Engineer: The target is a four-helix bundle copper-binding protein from Bacteroidota.

Target sequence: MSHKQNQSMINALLNCATECHHCVAACLEEQDVKMLADCIKLDIDCAEICSMTAGFVARGSAHAGHLLAECAEICNACAEECEKHSHMQHCKDCAEACRKCAEACKQMEHA

Starting minibinder: KLSEQQRKDKIEVLEEVIEYLEKQLKALEEALKKSGGGNIIIRIAIRRVKREIRIMKIALKKVQ

Here is the predicted structure of the unmutated complex.
């Protein structure tokens, strides 16, 4: 893979991880926090896999493809949950970042 | 300021998230044991989950 393709993927992964971490913190401050438990769980999962995957891509690890596949699945699950709460800006922003990241992961995995 | 109900709700969610993470940690520790302790990917994952648990426990202590 080219350096530019890796950098684009790494940027998408790190942006997604950042949005997911922010979404966790924001969800914990909502009045309706009880409805956000699943969102919080998936945000944590997504942030962790995206951060780990970025490291593997940056190093050019032969194992990056496997992590990209898992990352795409988790990002889509996180986006699906966050989209249920899109009336909250932080959930909407997180879902959008997760969808973009999942698509980028799929494209790189198949490349 | 949080209402009493909002405080109770936040405690409940934090406890649920911590339990979820502790189950993940237990599964990772079992996987590390099966690998003979040397799998660095599993060790990194354990460190990251422990950090998230610590963050959530701090948040819980602040609400209580």
């Amino acid at each position: 893979m080219s350096h530019k393709q890796n950098q684009s993927m790494i940027n998408a992964l790190l942006n997604c991880a950042t949005e997911c971490h922010h979404c966790v913190a924001a969800c914990l401050e909502e009045q309706d926090v009880k409805m956000l438990a699943d969102c919080i769980k998936l945000d944590i999962d997504c942030a962790e896999i995206c951060s780990m995957t970025a490291g593997f891509v940056a190093r050019g690890s032969a194992h990056a493809g496997h992590l990209l596949a898992e990352c795409a699945e988790i990002c889509n699950a996180c986006a699906e949950e966050c989209e249920k709460h899109s009336h909250m800006q932080h959930c909407k922003d997180c879902a959008e970042a997760c969808r973009k990241c999942a698509e980028a992961c799929k494209q790189m995995e198949h490349a | 300021k949080l209402s009493e109900q909002q405080r109770k709700d936040k405690i409940e969610v934090l406890e649920e998230v911590i339990e979820y993470l502790e189950k993940q940690l237990k599964a990772l520790e079992e996987a590390l044991k099966k690998s003979g302790g040397g799998n660095i990917i599993i060790r990194i994952a354990i460190r990251r989950v422990k950090r998230e648990i610590r963050i959530m426990k701090i948040a819980l202590k602040k609400v209580q």

All structures and binding effects discussed here are computed, not measured.

The first variant combines I41Y and M56D in the binder's second helix. How does it fare?

Analyst: It ranks worse, so the starting design remains the template, the design that each new variant builds on. Binder Ile41 rests against target Phe56, and binder Met56 against target Leu28. The variant has no reliable pose. A charge beside leucine could be costly, as could a bulkier ring at position 41, but their effects can't be separated.

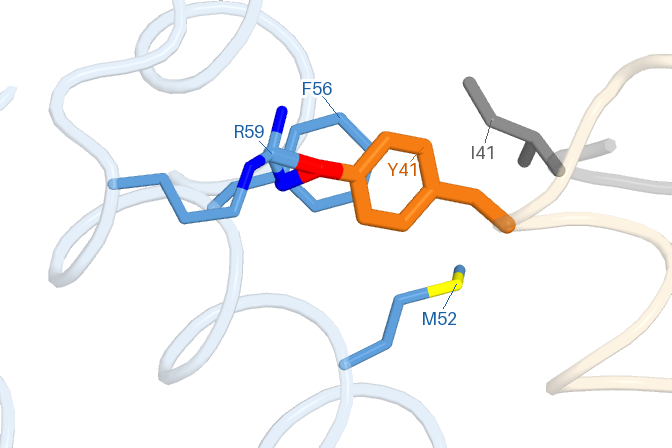
I41Y beside target Met52, Phe56 and Arg59, with the old side chain gray, the new one orange and target residues blue. These views use one predicted model apiece and draw its polar contacts as dashes; the text counts only contacts that most of the models share.

Engineer: What about V17D in the first helix, together with M56V?

Analyst: That pair is predicted to bind more weakly and is dropped. The binder's Val17 and Met56 cover target Ile40 and Leu28, respectively. The new arrangement is uncertain, but aspartate is expensive to bury against a hydrophobic surface, and valine has less reach than methionine.

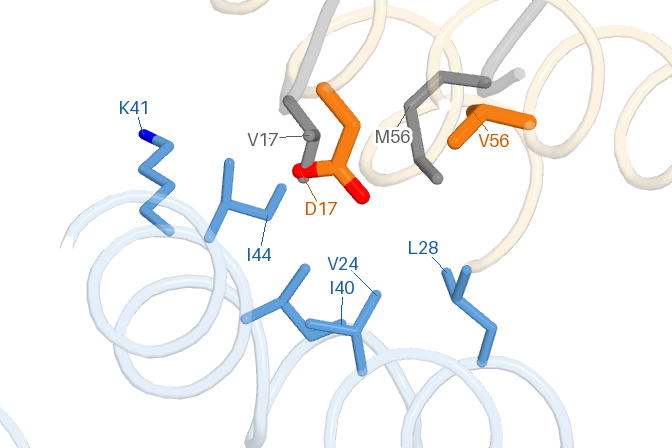
V17D and M56V with target Val24, Leu28, Ile40, Lys41 and Ile44.

Engineer: And L14F with Q24M, both in the first helix?

Analyst: This also ranks worse, leaving the template as it is. Binder Leu14 lies against target Leu28, while binder Gln24 hydrogen-bonds to target Asp45. Methionine can't donate that bond, and phenylalanine may fit poorly, though without a trustworthy pose neither can be blamed.

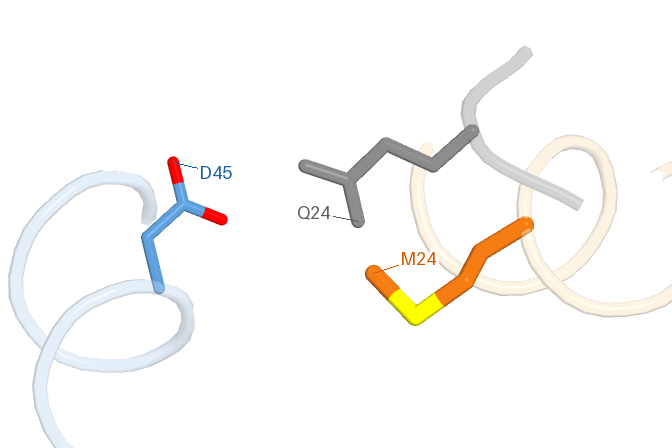
Q24M next to target Asp45.

Engineer: What does I40E do on its own, in the second helix?

Analyst: It ranks far better and becomes the template. Neither isoleucine nor glutamate holds a steady target contact in this comparison. The gains appear nearby: binder Ile41 now meets target His63, and binder Arg48 lies against target Ser51 and Met52. Replacing a hydrophobic side chain with a charged one may let this helix settle differently, but that is an inference.

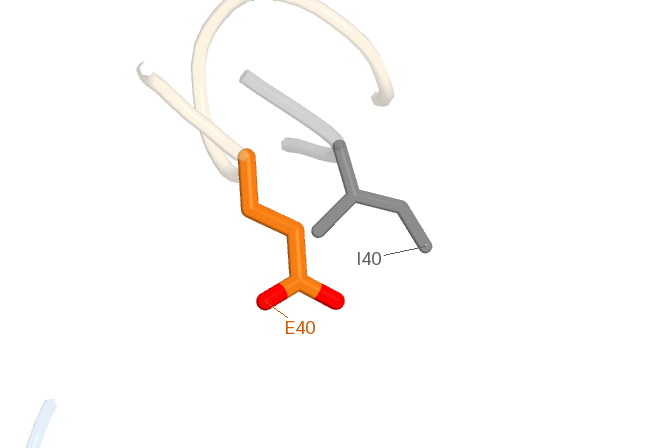
I40E, with no target residue near enough to draw.

Engineer: Next is D9N, in the first helix.

Analyst: It is predicted to be harmless, but brings no gain and isn't kept. Aspartate and asparagine both sit against target Lys34, which suggests that this contact doesn't depend on a negative charge.

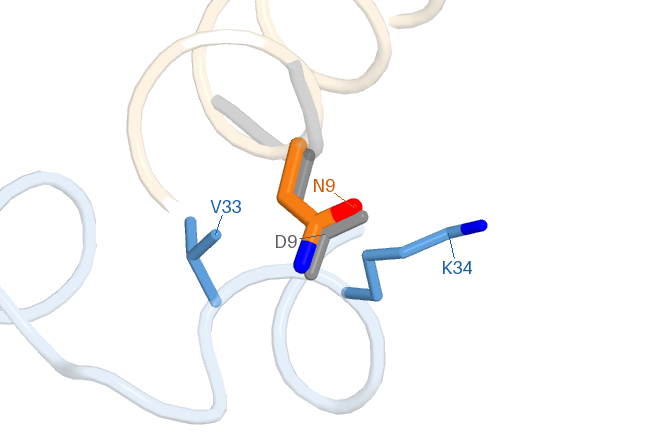
D9N near target Val33 and Lys34.

Engineer: How does L14Y compare with the template?

Analyst: It is expected to be a weaker binder, so Leu14 stays. Tyrosine still touches target Leu28, but binder Leu21 loses its contact with target Ile44. The larger ring may shift the first helix enough to loosen packing farther along.

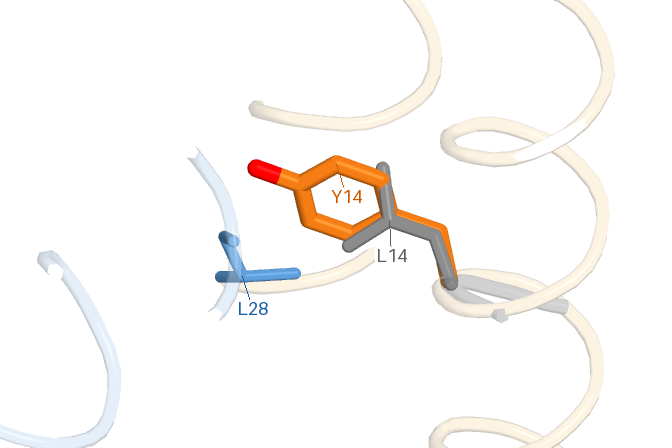
L14Y beside target Leu28.

Engineer: Suppose K10L in the first helix is paired with M56H.

Analyst: The variant ranks far worse and is discarded. In the template, binder Lys10 leans on target Leu28 and forms a salt bridge with target Glu29, while binder Met56 only grazes target Val24 and Ile44. Leucine can't keep that bridge, but the variant can't be placed with confidence, and each mutation's share is unknown.

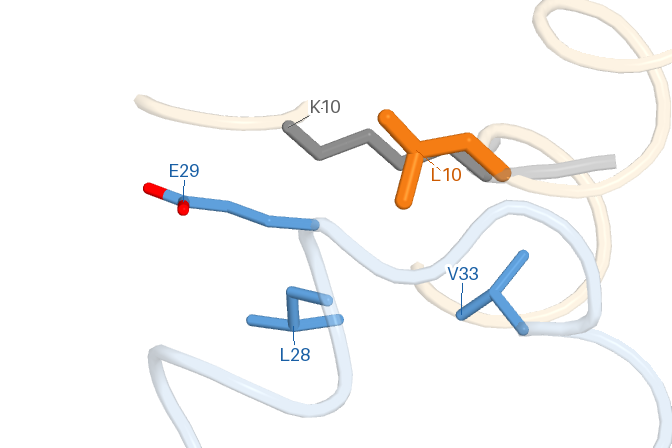
K10L with target Leu28, Glu29 and Val33.

Engineer: What happens with L14F and L21Y, two aromatic residues in the first helix?

Analyst: Binding is predicted to be much weaker, and both leucines stay. Binder Leu14 and Leu21 meet target Leu28 and Ile44, respectively. No dependable pose emerges for the rings. They may be too bulky, which would agree with the earlier variants carrying an aromatic residue at position 14.

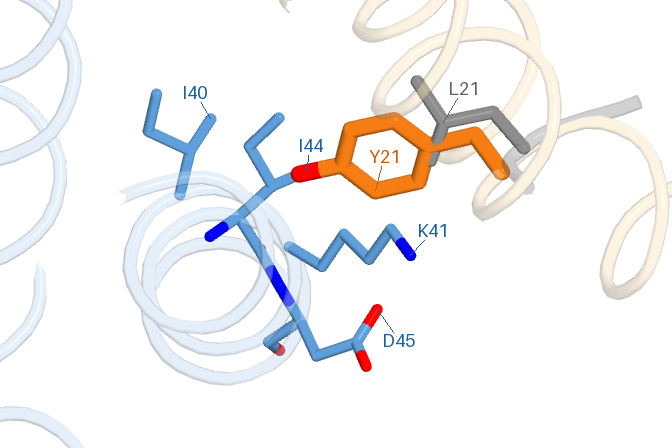
L21Y, with the variant laid onto the template's pose, near target Ile40, Lys41, Ile44 and Asp45.

Engineer: How about Q24K, with K62E near the end of the second helix?

Analyst: Together they are predicted to be helpful, and both enter the template. At binder position 24, a hydrogen bond to target Asp45 becomes a salt bridge, as a positive amine replaces a neutral amide beside the acid. Position 62 has no lasting target contact with either side chain. The bridge is the visible explanation, though K62E may contribute indirectly.

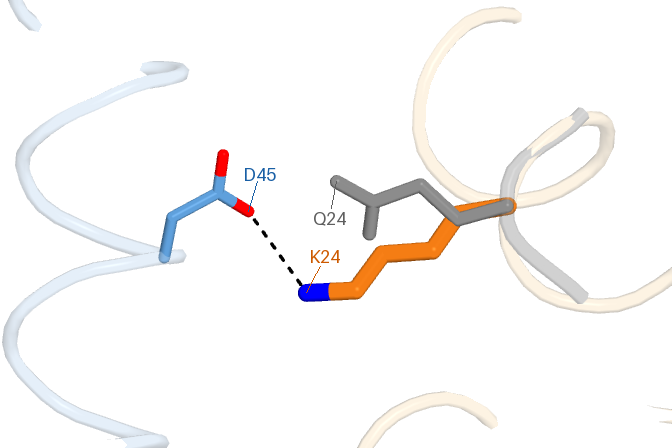
Q24K beside target Asp45.

Engineer: The next variant has K24Q and E40A.

Analyst: It ranks far worse, so Lys24 and Glu40 stay. Binder position 24 returns from a salt bridge to a hydrogen bond with target Asp45, and neither residue at position 40 steadily touches the target. The size of the drop hints that glutamate itself matters at 40, although this pair doesn't isolate it.

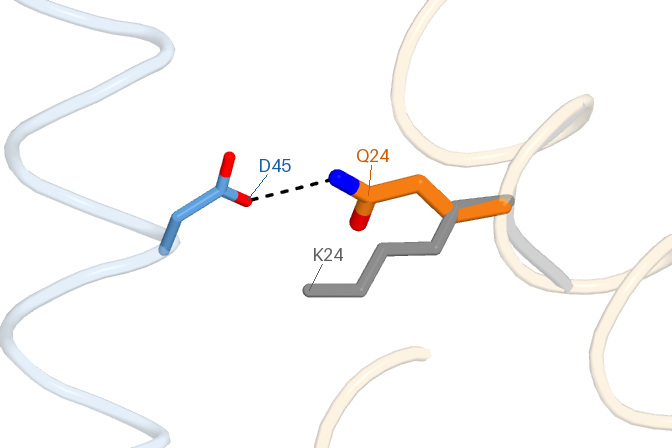
K24Q beside target Asp45.

Engineer: What about K10L together with R48M in the second helix?

Analyst: The ranking is about the same, and the template is unchanged. Binder Leu10 gives up the bridge to target Glu29 but keeps target Leu28 and adds Val33. Binder Met48 stays against target Glu48 and Met52, losing arginine's bridge to Glu48 and its contact with Ser51. Meanwhile, binder Lys24 pairs with target Glu48, and binder Ile41 reaches target Leu67. These gains may offset the losses.

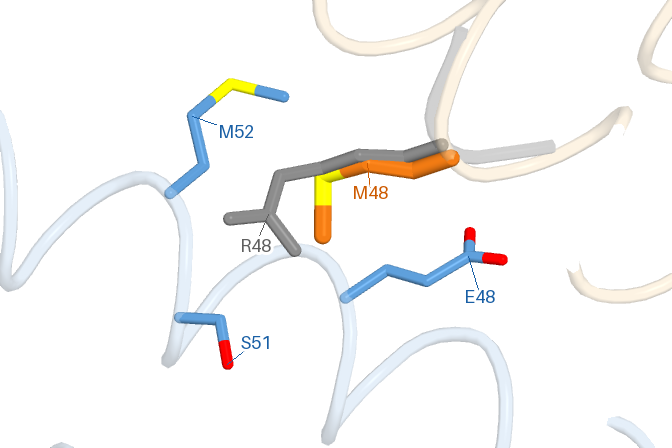
R48M with target Glu48, Ser51 and Met52.

Engineer: And R48V alone?

Analyst: That mutation is predicted to be harmful and is left out. Valine touches target Glu48 and Met52 but loses the salt bridge and the Ser51 contact. Binder Lys24 again pairs with target Glu48, and binder Ala45 meets target Met52, apparently without making up the difference. A short, branched side chain may cover this surface less well than arginine or methionine.

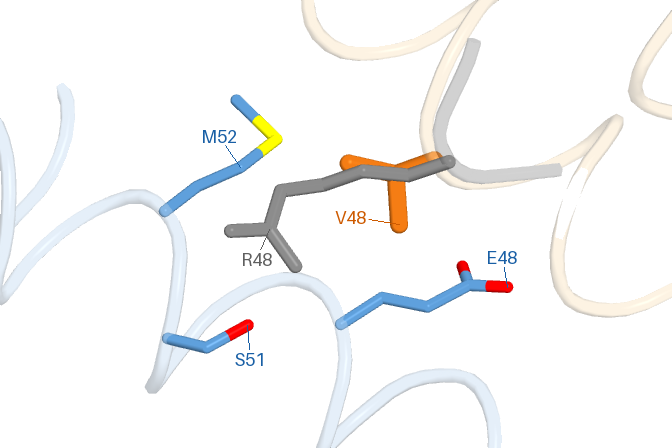
R48V with target Glu48, Ser51 and Met52.

Engineer: What does R48K give?

Analyst: It is expected to be a far weaker binder, so Arg48 stays. Arginine lies across target Glu48, Ser51 and Met52, whereas the lysine variant has no reliable pose. Positive charge alone evidently isn't enough. Arginine's flat guanidinium group may pack in a way that an amine can't, but the contacts don't explain why lysine fares worse than valine.

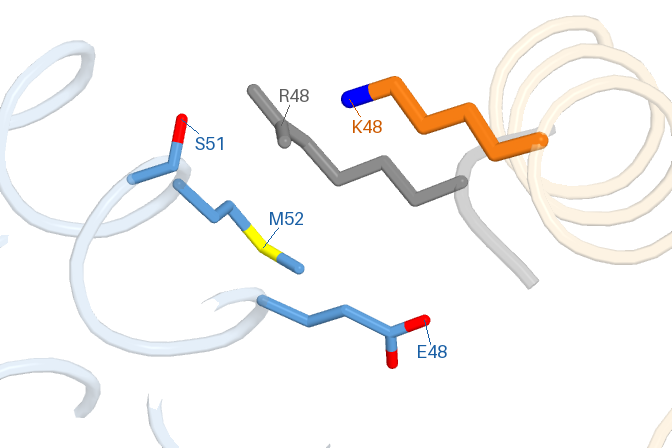
R48K with target Glu48, Ser51 and Met52.

Engineer: And if R48K comes with E12Q in the first helix?

Analyst: This too ranks far worse and is set aside. Besides replacing arginine, it removes the charge behind binder Glu12's salt bridge to target Lys34, and its placement is again uncertain. Since R48K alone ranks so poorly, this says little about E12Q.

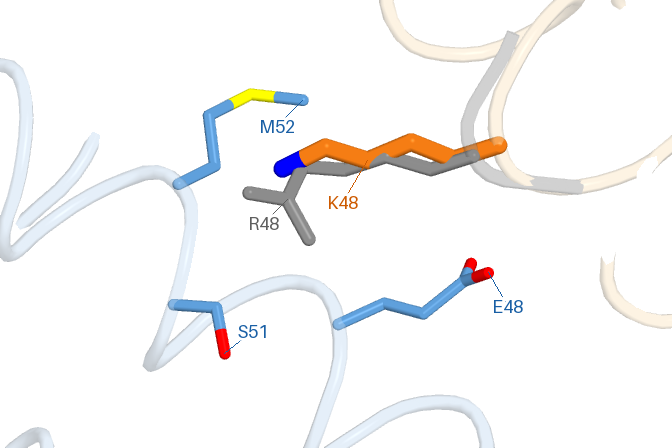
R48K in the paired variant, near target Glu48, Ser51 and Met52.

Engineer: Next are Q6N in the first helix and E52Q in the second.

Analyst: This variant is predicted to bind more tightly and becomes the template. Binder Glu52 sits close to the like charge of target Glu48. Glutamine keeps the packing against target Ile44 and Glu48 and replaces that likely repulsion with a hydrogen bond. Where binder Gln6 simply touches target Gln31, Asn6 hydrogen-bonds to the backbone of the target's loop residues Glu30 and Gln31. Binder Leu2 also reaches that Gln31. Either mutation, or both, could account for the gain.

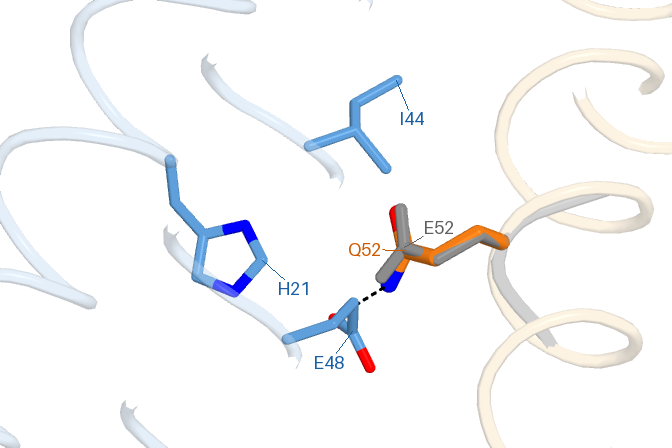
E52Q with target His21, Ile44 and Glu48.

Engineer: How does E29Q, in the binder's first helix, turn out?

Analyst: It ranks about level with the template and isn't adopted. Neither side chain engages the target steadily. Binder Leu2 loses touch with target Gln31, suggesting that this contact counts for little.

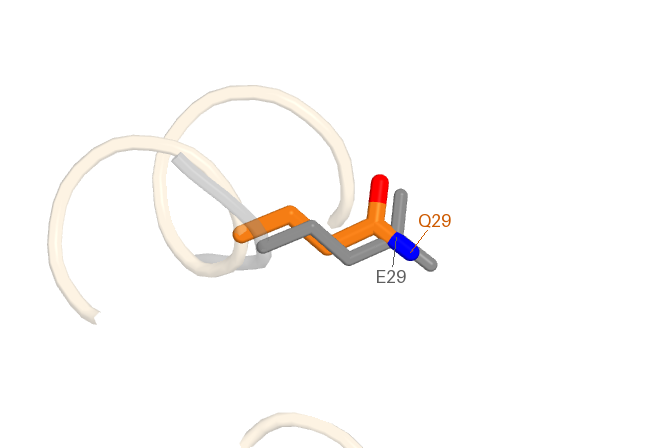
Binder mutation E29Q, with no target residue close enough to show.

Engineer: What about M56H with I58N, both in the second helix?

Analyst: The pair ranks better, and both are carried forward. Binder His56 rests on target Ile44, as Met56 does in the outgoing template, and position 58 has no steady contact before or after. Binder Ile41 gains target Leu67, while binder Leu21 loses target Ile44. These shifts don't clearly explain the improvement. M56H also appears in a much poorer variant with K10L, so a pair's outcome is no verdict on either member.

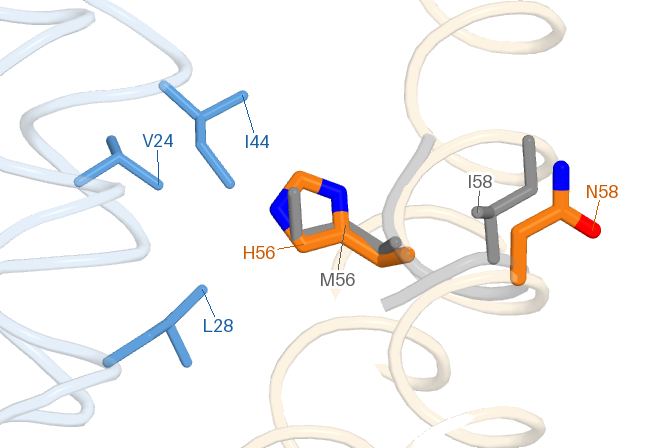
M56H and I58N, with target Val24, Leu28 and Ile44.

Engineer: How does K10L fare alongside R48Y?

Analyst: It is predicted to bind much more weakly, and the template stays. Both positions lose their salt bridges. Binder Leu10 touches target Leu28 and Val33, while binder Tyr48 leaves target Met52 to lie against His21, Ile44 and Glu48, hydrogen-bonding to the Ile44 backbone. Binder Leu21 regains target Ile44, and binder Lys24 bridges to target Glu48. However, binder Glu40 and Ile41 lose their packing against target Phe56 and Leu67, respectively, and binder Gln52 loses its hydrogen bond. K10L is tolerated with R48M on an earlier template, so tyrosine is the likelier cause.

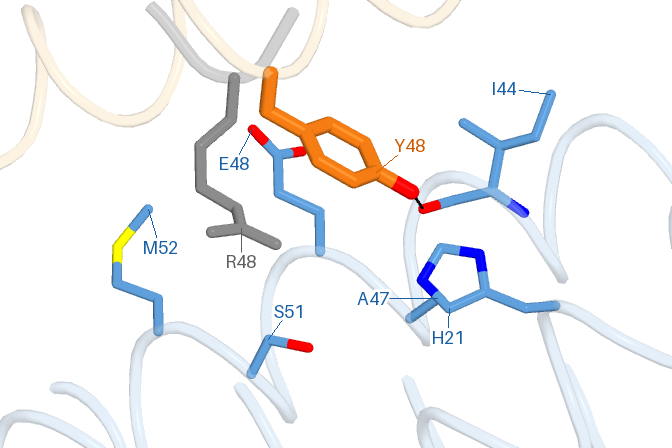
R48Y among target His21, Ile44, Ala47, Glu48, Ser51 and Met52.

Engineer: And E40D with R48N?

Analyst: That variant ranks worse and isn't kept. In this template, binder Glu40 lies against target Phe56 and forms a salt bridge with target Arg59, and the shorter aspartate holds neither. Binder Asn48 touches and hydrogen-bonds to target Glu48 but loses the salt bridge and target Met52, which binder Ile41 also leaves. Both replacements may lack reach.

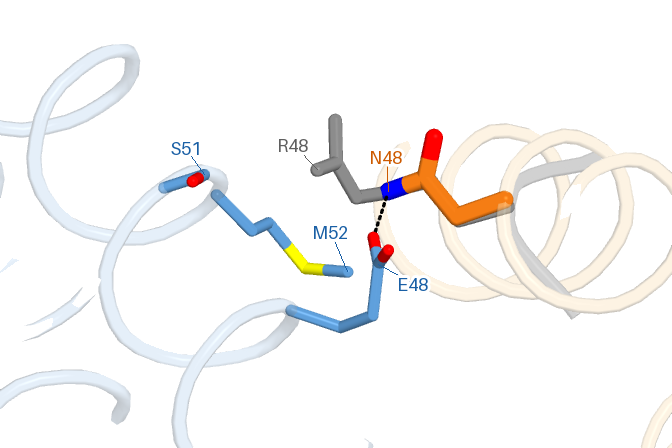
R48N with target Glu48, Ser51 and Met52.

Engineer: Which design is best overall?

Analyst: The one carrying Q6N, Q24K, I40E, E52Q, M56H, I58N and K62E. It ranks far better than the start, and its interface is predicted with confidence.

Final sequence: KLSEQNRKDKIEVLEEVIEYLEKKLKALEEALKKSGGGNEIIRIAIRRVKRQIRIHKNALKEVQ

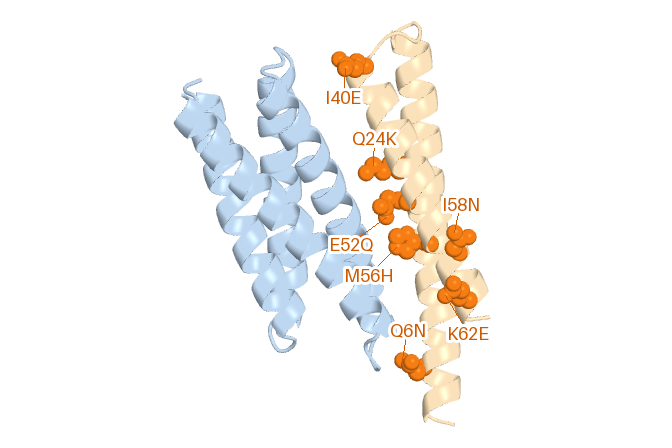
The final complex, with the target pale blue, the binder pale orange and side chains that differ from the start as orange spheres.

Engineer: So what does this target want from a binder?

Analyst: On the first helix, the predictions favor modest aliphatic side chains bordered by polar ones. Binder Val13, Leu14 and Val17 cover the target patch of Leu28, Val33, Ala37 and Ile40. Around them, binder Lys10, Glu12, Glu16 and Lys24 pair with target Glu29, Lys34, Lys41 and Asp45, respectively. Binder Tyr20 also hydrogen-bonds to that Asp45, and binder Asn6 to the target's loop backbone.

On the second helix, they favor glutamate at position 40, the only mutation to give a large gain alone, which ends up beside target Phe56 and Arg59. Binder Ile41 and Ile44 supply hydrophobic cover for target Met52 and Phe56. Target Glu48 is best met by binder Arg48 and a neutral hydrogen-bond donor at 52, while binder His56 rests on target Ile44.

The predictions argue against tyrosine at binder position 14 and lysine or valine at 48, where only methionine, paired with K10L, matches arginine. With less certainty, because the mutations come in pairs, they also disfavor aromatic rings at 21, 41 or 48, aspartate at 17 or 56, and short side chains at 40.